Nanobody design against UPF0102 protein GX907_04390

The target was UPF0102 protein GX907_04390 from a Clostridiaceae bacterium, possibly a single domain of it. Its site spanned a helix with exposed charges, neighboring strands with hydrophobic side chains, and nearby loops.

Target sequence: MSDGELSKRELGRYIEDQAIEILNQRGYILIQRNWWLRSYGEIDIIMAKDQVVCFVEVRGRRMATCTDIYGGAAASLSAEKRRRLRNLATVWLRRNRPDATAELLAFAAEHDSSGRIVNWELIPIM

Starting nanobody sequence: QVQLVESGGGLVQVGGSLRLSCVVSGSFSSRYLIGWYRQAPGKRREMVADIYNPANTYYAGSVKGRFTISRDNAKKTSYLQMNNVKPEDTGVYYCRLVYTDEYWGQGTQVTVSS

Predicted starting complex, target first:
């Protein structure tokens, strides 16, 4: 960890890695990550649990010193992002697992200054 | 670090059978998803099958009922049994290993001839 801090891209990847590990421990199996549909968008994490394909958007928030007492990562996604994720998931399912049941989820994480996840919540995306 | 080596490719007649192997060196466990993919010339790489355990397998529709994926965790090996092969099964077959990152082998050529 040179310079003591991660770049924004490195931090994002580190949080994703931890999210995958946390979810693996809870019975989710990684199928694919960073799946990109050219000229449209990207899905962070695609996992399977109990024959359900789970499309997971990872959201991280750094805990501020003064407000850390109340904790909690904001998990809300914009209507545009939710719609884009649904469209991406539909394309991925048609191409890879057309028979599968699917869920869209947000992994909302709070992390410390080093990027370690200290709190998290898995929230259905409506 | 993880390395994957595929073997067992070659020439096979339409309707015949072939068994591919993928041996993993380095870090490996039952928590890894193992998959087989293939790529024909001029086409995108496509999923063929994957396996986490016997209760969690998936097959592409084009190979379901003809191909069987398995894994032997003690030998760090996955097998793809290809039965009743068709011309469209021709391509380079790649082994894929996934946990937090994905790893790919170098591929083994399968050619189905009449």
């Amino acid at each position: 960890m040179s310079d003591g801090e991660l770049s924004k891209r490195e931090l994002g990847r580190y949080i994703e890695d931890q999210a995958i590990e946390i979810l693996n421990q809870r019975g989710y199996i990684l199928i694919q990550r960073n799946w990109w549909l050219r000229s449209y968008g990207e899905i962070d994490i695609i996992m399977a649990k109990d024959q359900v394909v789970c499309f997971v958007e990872v959201r991280g928030r750094r805990m501020a010193t003064c407000t850390d007492i109340y904790g909690g990562a904001a998990a809300s996604l914009s209507a545009e992002k939710r719609r884009r994720l649904r469209n991406l998931a539909t394309v991925w399912l048609r191409r890879n697992r057309p028979d599968a049941t699917a869920e869209l989820l947000a992994f909302a994480a709070e992390h410390d200054s080093s990027g370690r996840i200290v709190n998290w919540e898995l929230i259905p995306i409506m | 670090q993880v390395q994957l080596v595929e073997s067992g490719g070659g020439l096979v007649q339409v309707g015949g059978s072939l068994r591919l192997s993928c041996v993993v060196s380095g870090s490996f466990s039952s928590r890894y998803l193992i998959g087989w993919y293939r790529q024909a010339p001029g086409k995108r790489r496509e999923m063929v099958a994957d396996i986490y355990n016997p209760a969690n397998t998936y097959y592409a529709g084009s190979v379901k009922g003809r191909f069987t994926i398995s894994r032997d965790n003690a030998k760090k090996t996955s097998y793809l049994q290809m039965n009743n092969v068709k011309p469209e099964d021709t391509g380079v077959y790649y082994c894929r290993l996934v946990y937090t990152d994905e790893y790919w082998g170098q591929g083994t050529q399968v050619t189905v001839s009449s």

Numbering runs sequentially along each chain, without an antibody scheme. All structures and effects on binding were computed, and none was measured. Each step applied its swaps to the running best and was compared with it.

Step 1 was R31->N/Y52->F. In the binder's CDR1, R31 had formed a salt bridge with target E21, and in CDR2, Y52 had rested on target I29. Following these swaps, the complex showed impaired predicted binding, and the starting design stayed the running best. The variant could not be placed reliably. Losing the arginine's charge or the tyrosine's hydroxyl might have been responsible.

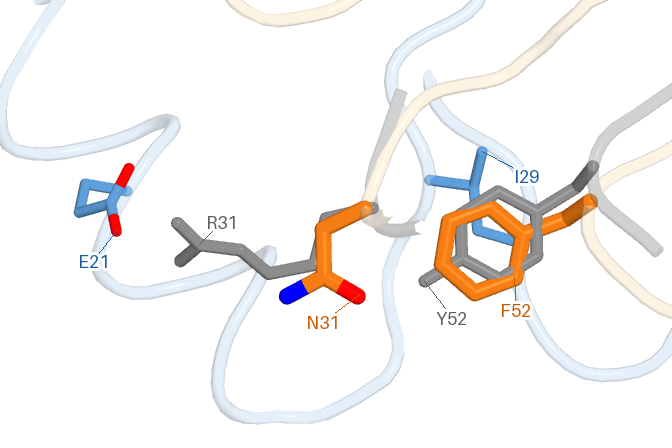
R31->N/Y52->F near target E21 and I29, with old side chains gray, new ones orange and target residues blue. The close-ups each come from a single predicted structure, whose polar contacts are dashed; the description keeps to bonds found in a majority of the models.

Step 2 was Y32->S/T57->P, in CDR1 and CDR2, where neither old residue had a steady target contact. Predicted binding moved upward, and this became the running best. S32 only grazed target I29, and P57 made no lasting contact. Elsewhere, binder Y52 gained a hydrogen bond to the backbone of target D50, binder R31 settled against target N24, and a like-charge approach between binder R44 and target R95 disappeared. The benefit was probably indirect, through loop shape, and could not be assigned to either swap.

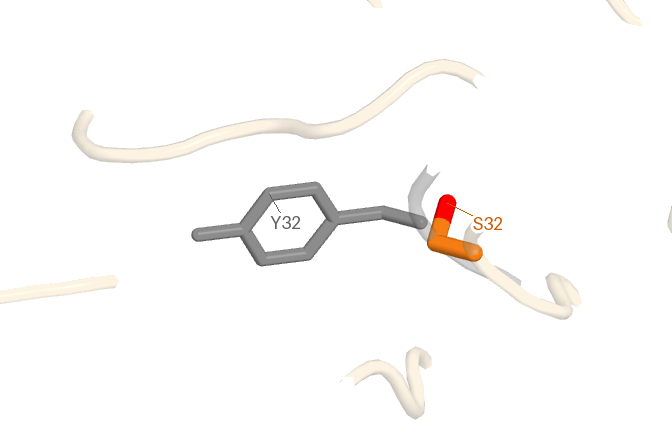
Y32->S, with no target residue close enough to draw.

Step 3 was N56->Y/R96->K. N56 in CDR2 had brushed target D50 and Q51, while R96 in CDR3 had hydrogen-bonded to the backbone of target I31. The model suggested lower affinity than before, and the swaps were dropped. Y56 lay more fully against target D50 and Q51, but K96 hardly reached target I31. Lysine kept the charge without the hydrogen bond, suggesting that arginine's reach and guanidinium group mattered in this pose.

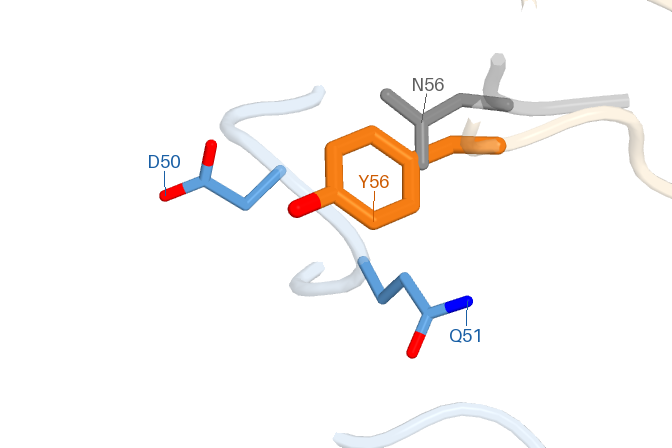
N56->Y beside target D50 and Q51.

Step 4 was N56->D/R96->G, replacing the same light contact with target D50 and Q51 and the same bond to target I31. Following the swaps, predicted binding was about unchanged, and the running best stayed. The nanobody took a different pose, however, with D56 against target R38 and G96 just touching target R94. The tie therefore said little about whether the original pose could do without binder R96.

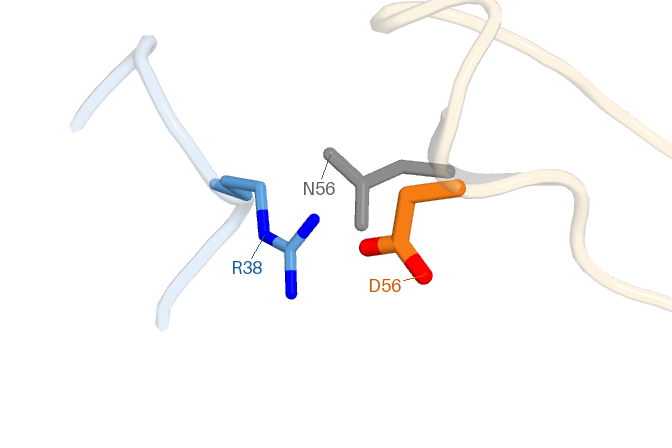
N56->D and target R38, with the two models superimposed.

Step 5 was R31->L/Y52->W. R31 had lain against target N24 and Q25, and Y52 had covered target I29 and A48 while bonding to the backbone of target D50. Predicted binding went sharply downward, and neither swap was kept. L31 only skimmed target N24 and I29. W52 still covered I29 and A48 but lacked the backbone bond, and binder Y99 lost its packing on target N24. A larger ring apparently could not make up for the lost polar contact, though the leucine may also have cost something.

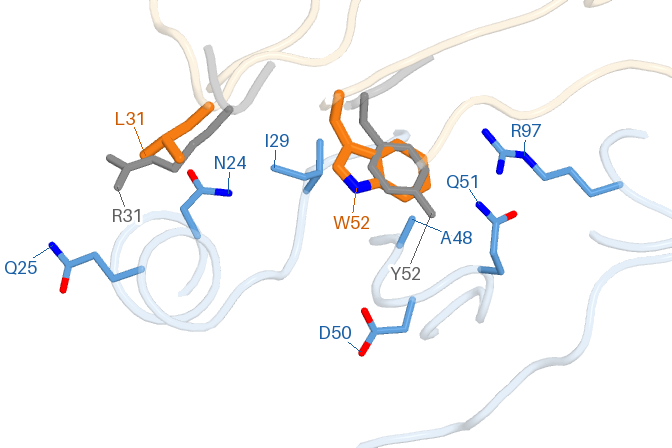
R31->L/Y52->W among target N24, Q25, I29, A48 and D50.

Step 6 was D50->P/Y52->R, both in CDR2. Binder D50 had formed a salt bridge with target R97, and Y52 had held target I29, A48 and the D50 backbone. The model put affinity far lower than before, and the variant was set aside. No dependable pose emerged. Proline removed an ion pair and may have distorted the strand, while arginine brought charge to a hydrophobic patch, so either could have done the damage.

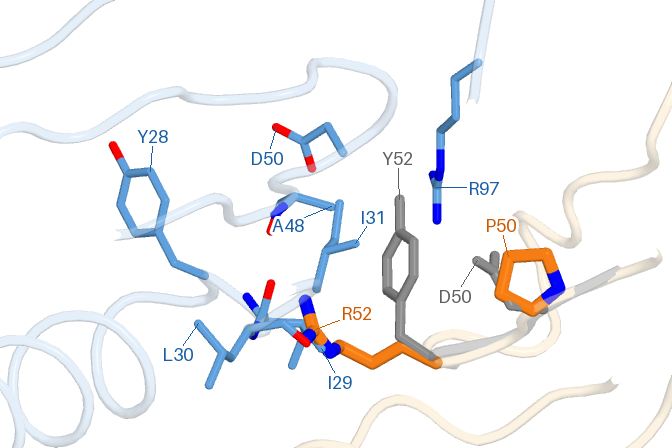
D50->P/Y52->R overlaid near target I29, A48, D50 and R97.

Step 7 was Y99->S/T100->L in CDR3. Y99 had hydrogen-bonded to target E21 and leaned on N24, and T100 had bonded through its backbone to target R33. Following the swaps, the complex showed improved predicted binding and became the running best. S99 made only faint contact with target I20 and L30. L100 kept the backbone bond and added packing against D17 and I20 on the target helix. That added burial plausibly outweighed the lost tyrosine contacts, although the swaps were not separated.

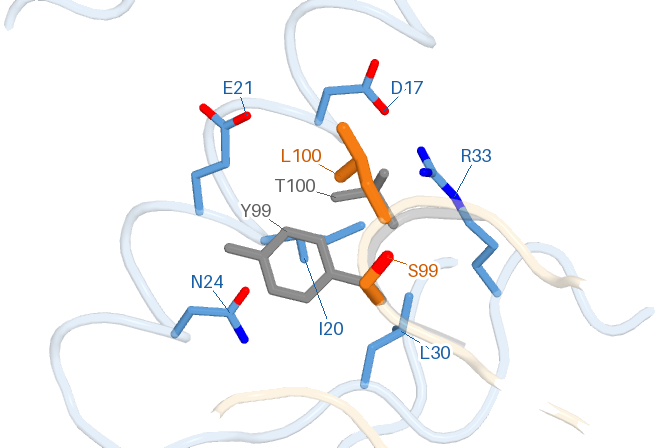
Y99->S/T100->L with target D17, I20, E21, N24, L30 and R33.

Step 8 applied R31->N/Y52->F to this newer background. R31 had rested on target N24 and Q25, and Y52 on target I29, with its bond to the target D50 backbone. The direction of predicted binding was steeply downward, and the running best held. The pose shifted, taking F52 to target L37, Y40, N87 and V91 and leaving N31 at the edge of Y40 and N87. Phenylalanine lacks only tyrosine's hydroxyl, so that group may have helped fix the pose, but the swap at 31 remained a possible cause.

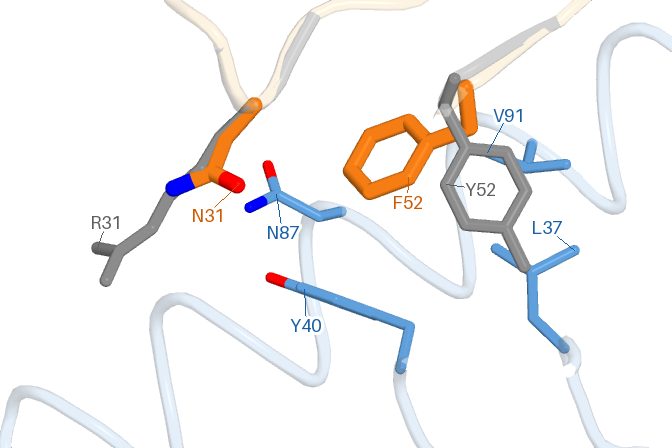
R31->N/Y52->F and target L37, Y40, N87 and V91, with the models superimposed.

Step 9 was S32->P/N56->W. Both old residues had made only glancing contacts, S32 with target I29 and N56 with target D50 and Q51. The model suggested much lower affinity, and the swaps were discarded. It found no convincing pose. Such slight contacts did not explain the loss, though proline could have strained CDR1 or tryptophan crowded the target loop.

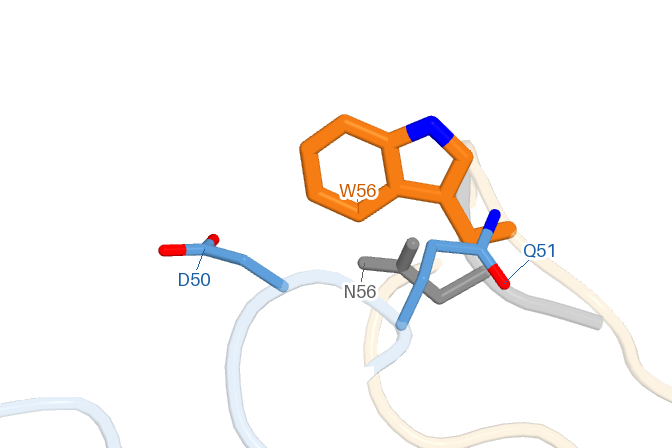
N56->W overlaid beside target D50 and Q51.

Step 10 was R96->N/V98->Y in CDR3. R96 had bonded to the target I31 backbone, and V98 had sat against target L30. Following these swaps, predicted binding was severely impaired, and they were not carried forward. In a different pose, binder N96 hydrogen-bonded to target R94, and Y98 lay on target T90 and R94. Asparagine was probably too short for the original bond, and tyrosine may have been too large for the space beside L30.

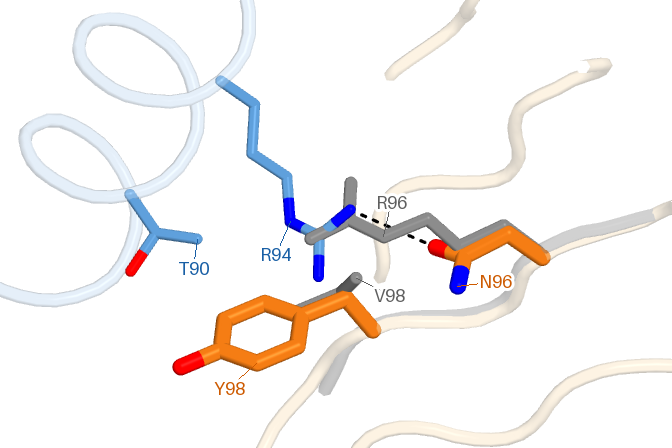
R96->N/V98->Y and target T90 and R94, with the models superimposed.

Step 11 was R31->T/R96->Y, replacing the arginine against target N24 and Q25 and the one bonded to target I31. Predicted binding fell a long way, leaving the running best in place. The nanobody again docked differently, with T31 brushing target Y40 and Y96 against target R94. This fitted a role for binder R96 in holding the original pose, without isolating it.

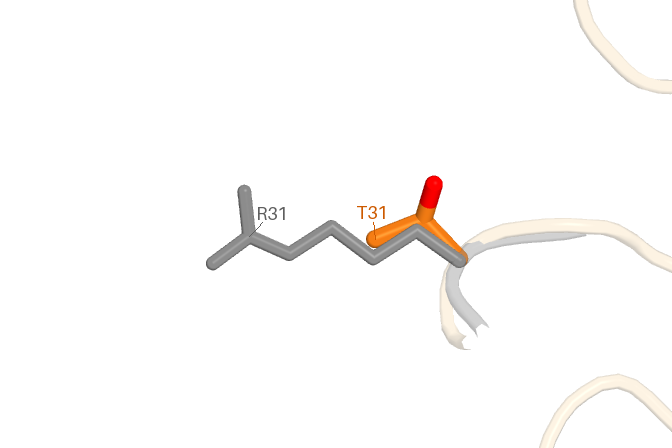
R31->T in superimposed models, with no target residue close enough to draw.

Step 12 was R31->N/S99->R. R31 had contacted target N24 and Q25, while S99 had scarcely touched target I20 and L30. The model suggested higher affinity than before, and the variant became the running best. N31 still rested on target N24, and R99 formed a salt bridge with target E21 and a hydrogen bond to N24. A long cationic side chain seemed well matched to this acidic, polar stretch of helix. Since N31 was tolerated here, Y52->F became the likelier cause of the losses in steps 1 and 8, unless R99 was compensating.

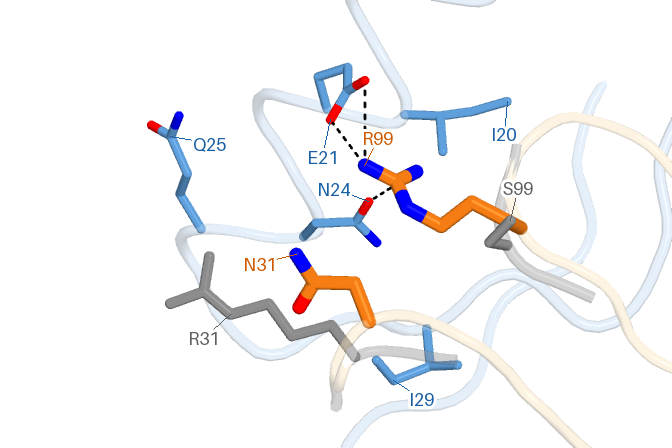
R31->N/S99->R with target I20, E21, N24, Q25 and I29.

Step 13 was N56->L/V98->A. N56 had grazed target D50 and Q51, and V98 had packed against target L30. Following the swaps, the complex showed much weaker predicted binding, and they were dropped. L56 lay against target Q51, but A98 made only marginal contact with target L30 and I31, and binder R44 again approached the like charge of target R95. Alanine probably left the hydrophobic contact underfilled.

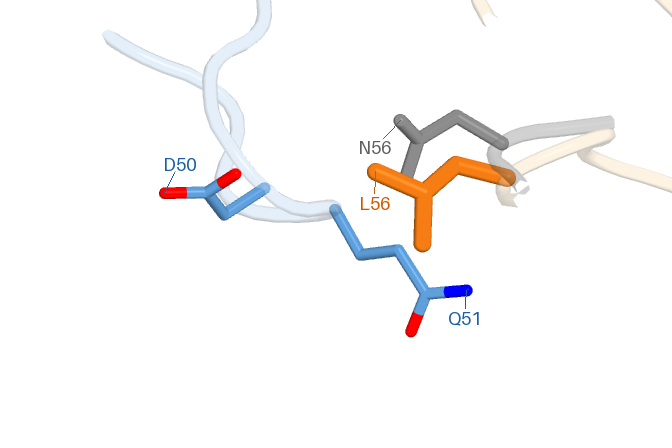
N56->L next to target D50 and Q51.

Step 14 was Y52->V/N56->S. Y52 had covered target I29 and A48 and bonded to the target D50 backbone, while N56 had brushed target D50 and Q51. Predicted binding headed strongly downward, and the running best was retained. S56 touched the same residues as lightly as before, whereas V52 kept only I29. The lost ring and hydroxyl were thus the more likely explanation.

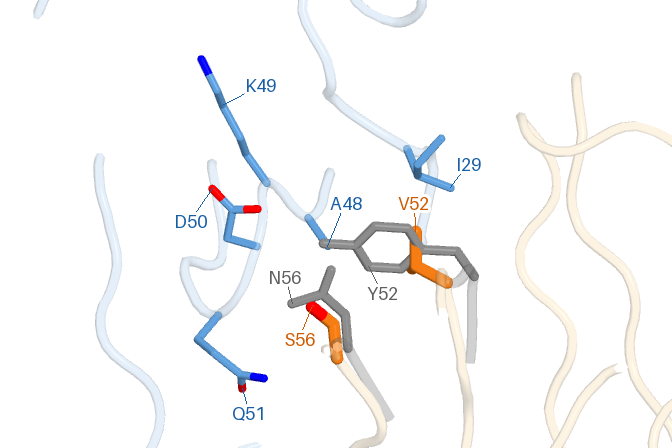
Y52->V/N56->S near target I29, A48, D50 and Q51.

Step 15 was Y58->H/R96->S. Y58 in CDR2 had lain against target R97, and R96 had bonded to the target I31 backbone. The model placed affinity well below its previous level, and neither swap stayed. The variant had no trustworthy pose. Histidine offers an arginine less aromatic surface, and serine was unlikely to reach I31, so separate parts of the interface may have weakened together.

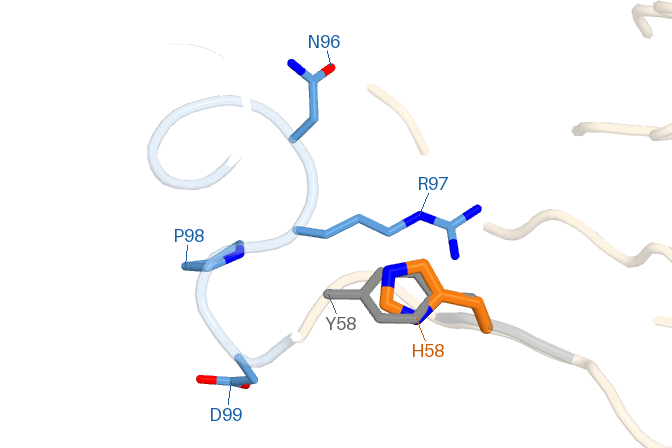
Y58->H overlaid near target N96, R97, P98 and D99.

Step 16 was Y52->F/R96->M. Y52 had packed on target I29 and A48, and the two residues had bonded to the backbones of target D50 and I31, respectively. Following the swaps, predicted binding was heavily impaired, and the variant was discarded. The pose changed, with F52 against target L37, Y40, N87 and V91, as in step 8, and M96 just reaching target R94. Both swaps kept much of the old bulk while removing hydrogen-bond donors, suggesting that shape alone was insufficient.

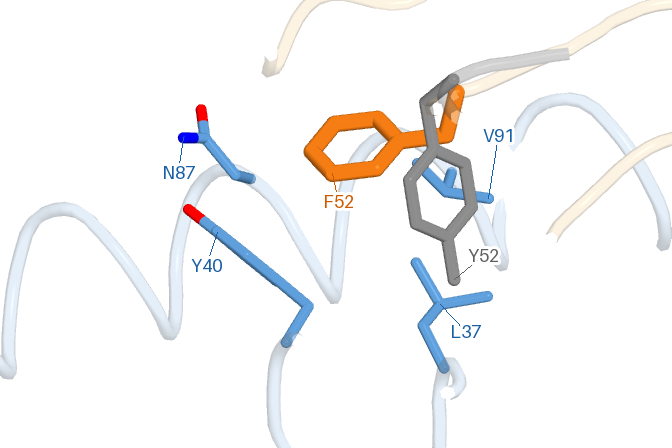
Y52->F and target L37, Y40, N87 and V91, with the models superimposed.

Step 17 was D50->S/L100->R. Binder D50 had paired with target R97, and L100 had packed against target D17 and I20 while its backbone bonded to R33. Predicted binding turned sharply downward, and the swaps were not kept. No reliable pose was found. Serine gave up the salt bridge, and arginine may have been repelled by target R13 and R33 despite the nearby D17.

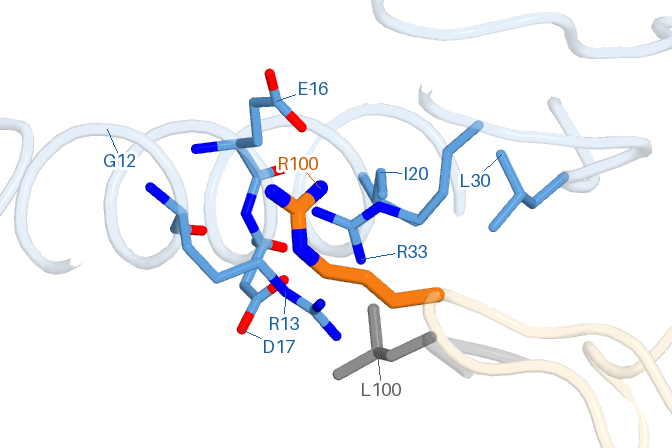
L100->R overlaid among target R13, D17, I20 and R33.

The best design overall came from step 12 and differed from the start by R31->N/Y32->S/T57->P/Y99->R/T100->L. Its predicted binding was far better than that of the start, and its interface was modelled with confidence.

Final sequence: QVQLVESGGGLVQVGGSLRLSCVVSGSFSSNSLIGWYRQAPGKRREMVADIYNPANPYYAGSVKGRFTISRDNAKKTSYLQMNNVKPEDTGVYYCRLVRLDEYWGQGTQVTVSS

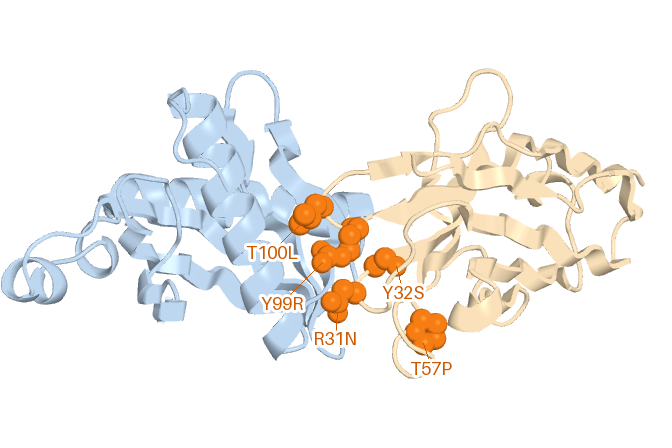
The whole final complex, with the target pale blue, the binder pale orange and side chains that differ from the start as orange spheres.

The predictions favored a hydrophobic center held in place by backbone hydrogen bonds. Binder L33 met target I31, a medium-sized hydrophobic V98 met target L30, and L100 covered target I20 and D17 while bonding to the R33 residue through its own backbone. Tyrosine at binder position 52 supplied both packing on target I29 and A48 and a bond to the target D50 backbone, while arginine at 96 reached the target I31 backbone. Around this center, the favored design matched charges, pairing binder R99 with target E21, binder D101 with target R13, binder K64 with target D99, and binder D50 with target R97, which also lay against binder Y58. Binder L33, K64 and D101 were never varied.

Because swaps came in pairs, individual preferences remained inferences. The predictions argued against replacing binder Y52 or R96, even conservatively, against shrinking or enlarging V98, and against removing the acid at binder position 50. Extra bulk at 56 never came with a predicted gain. They favored keeping those anchors, with serine at 32, proline at 57, and a CDR3 that offered the target helix an arginine and a leucine.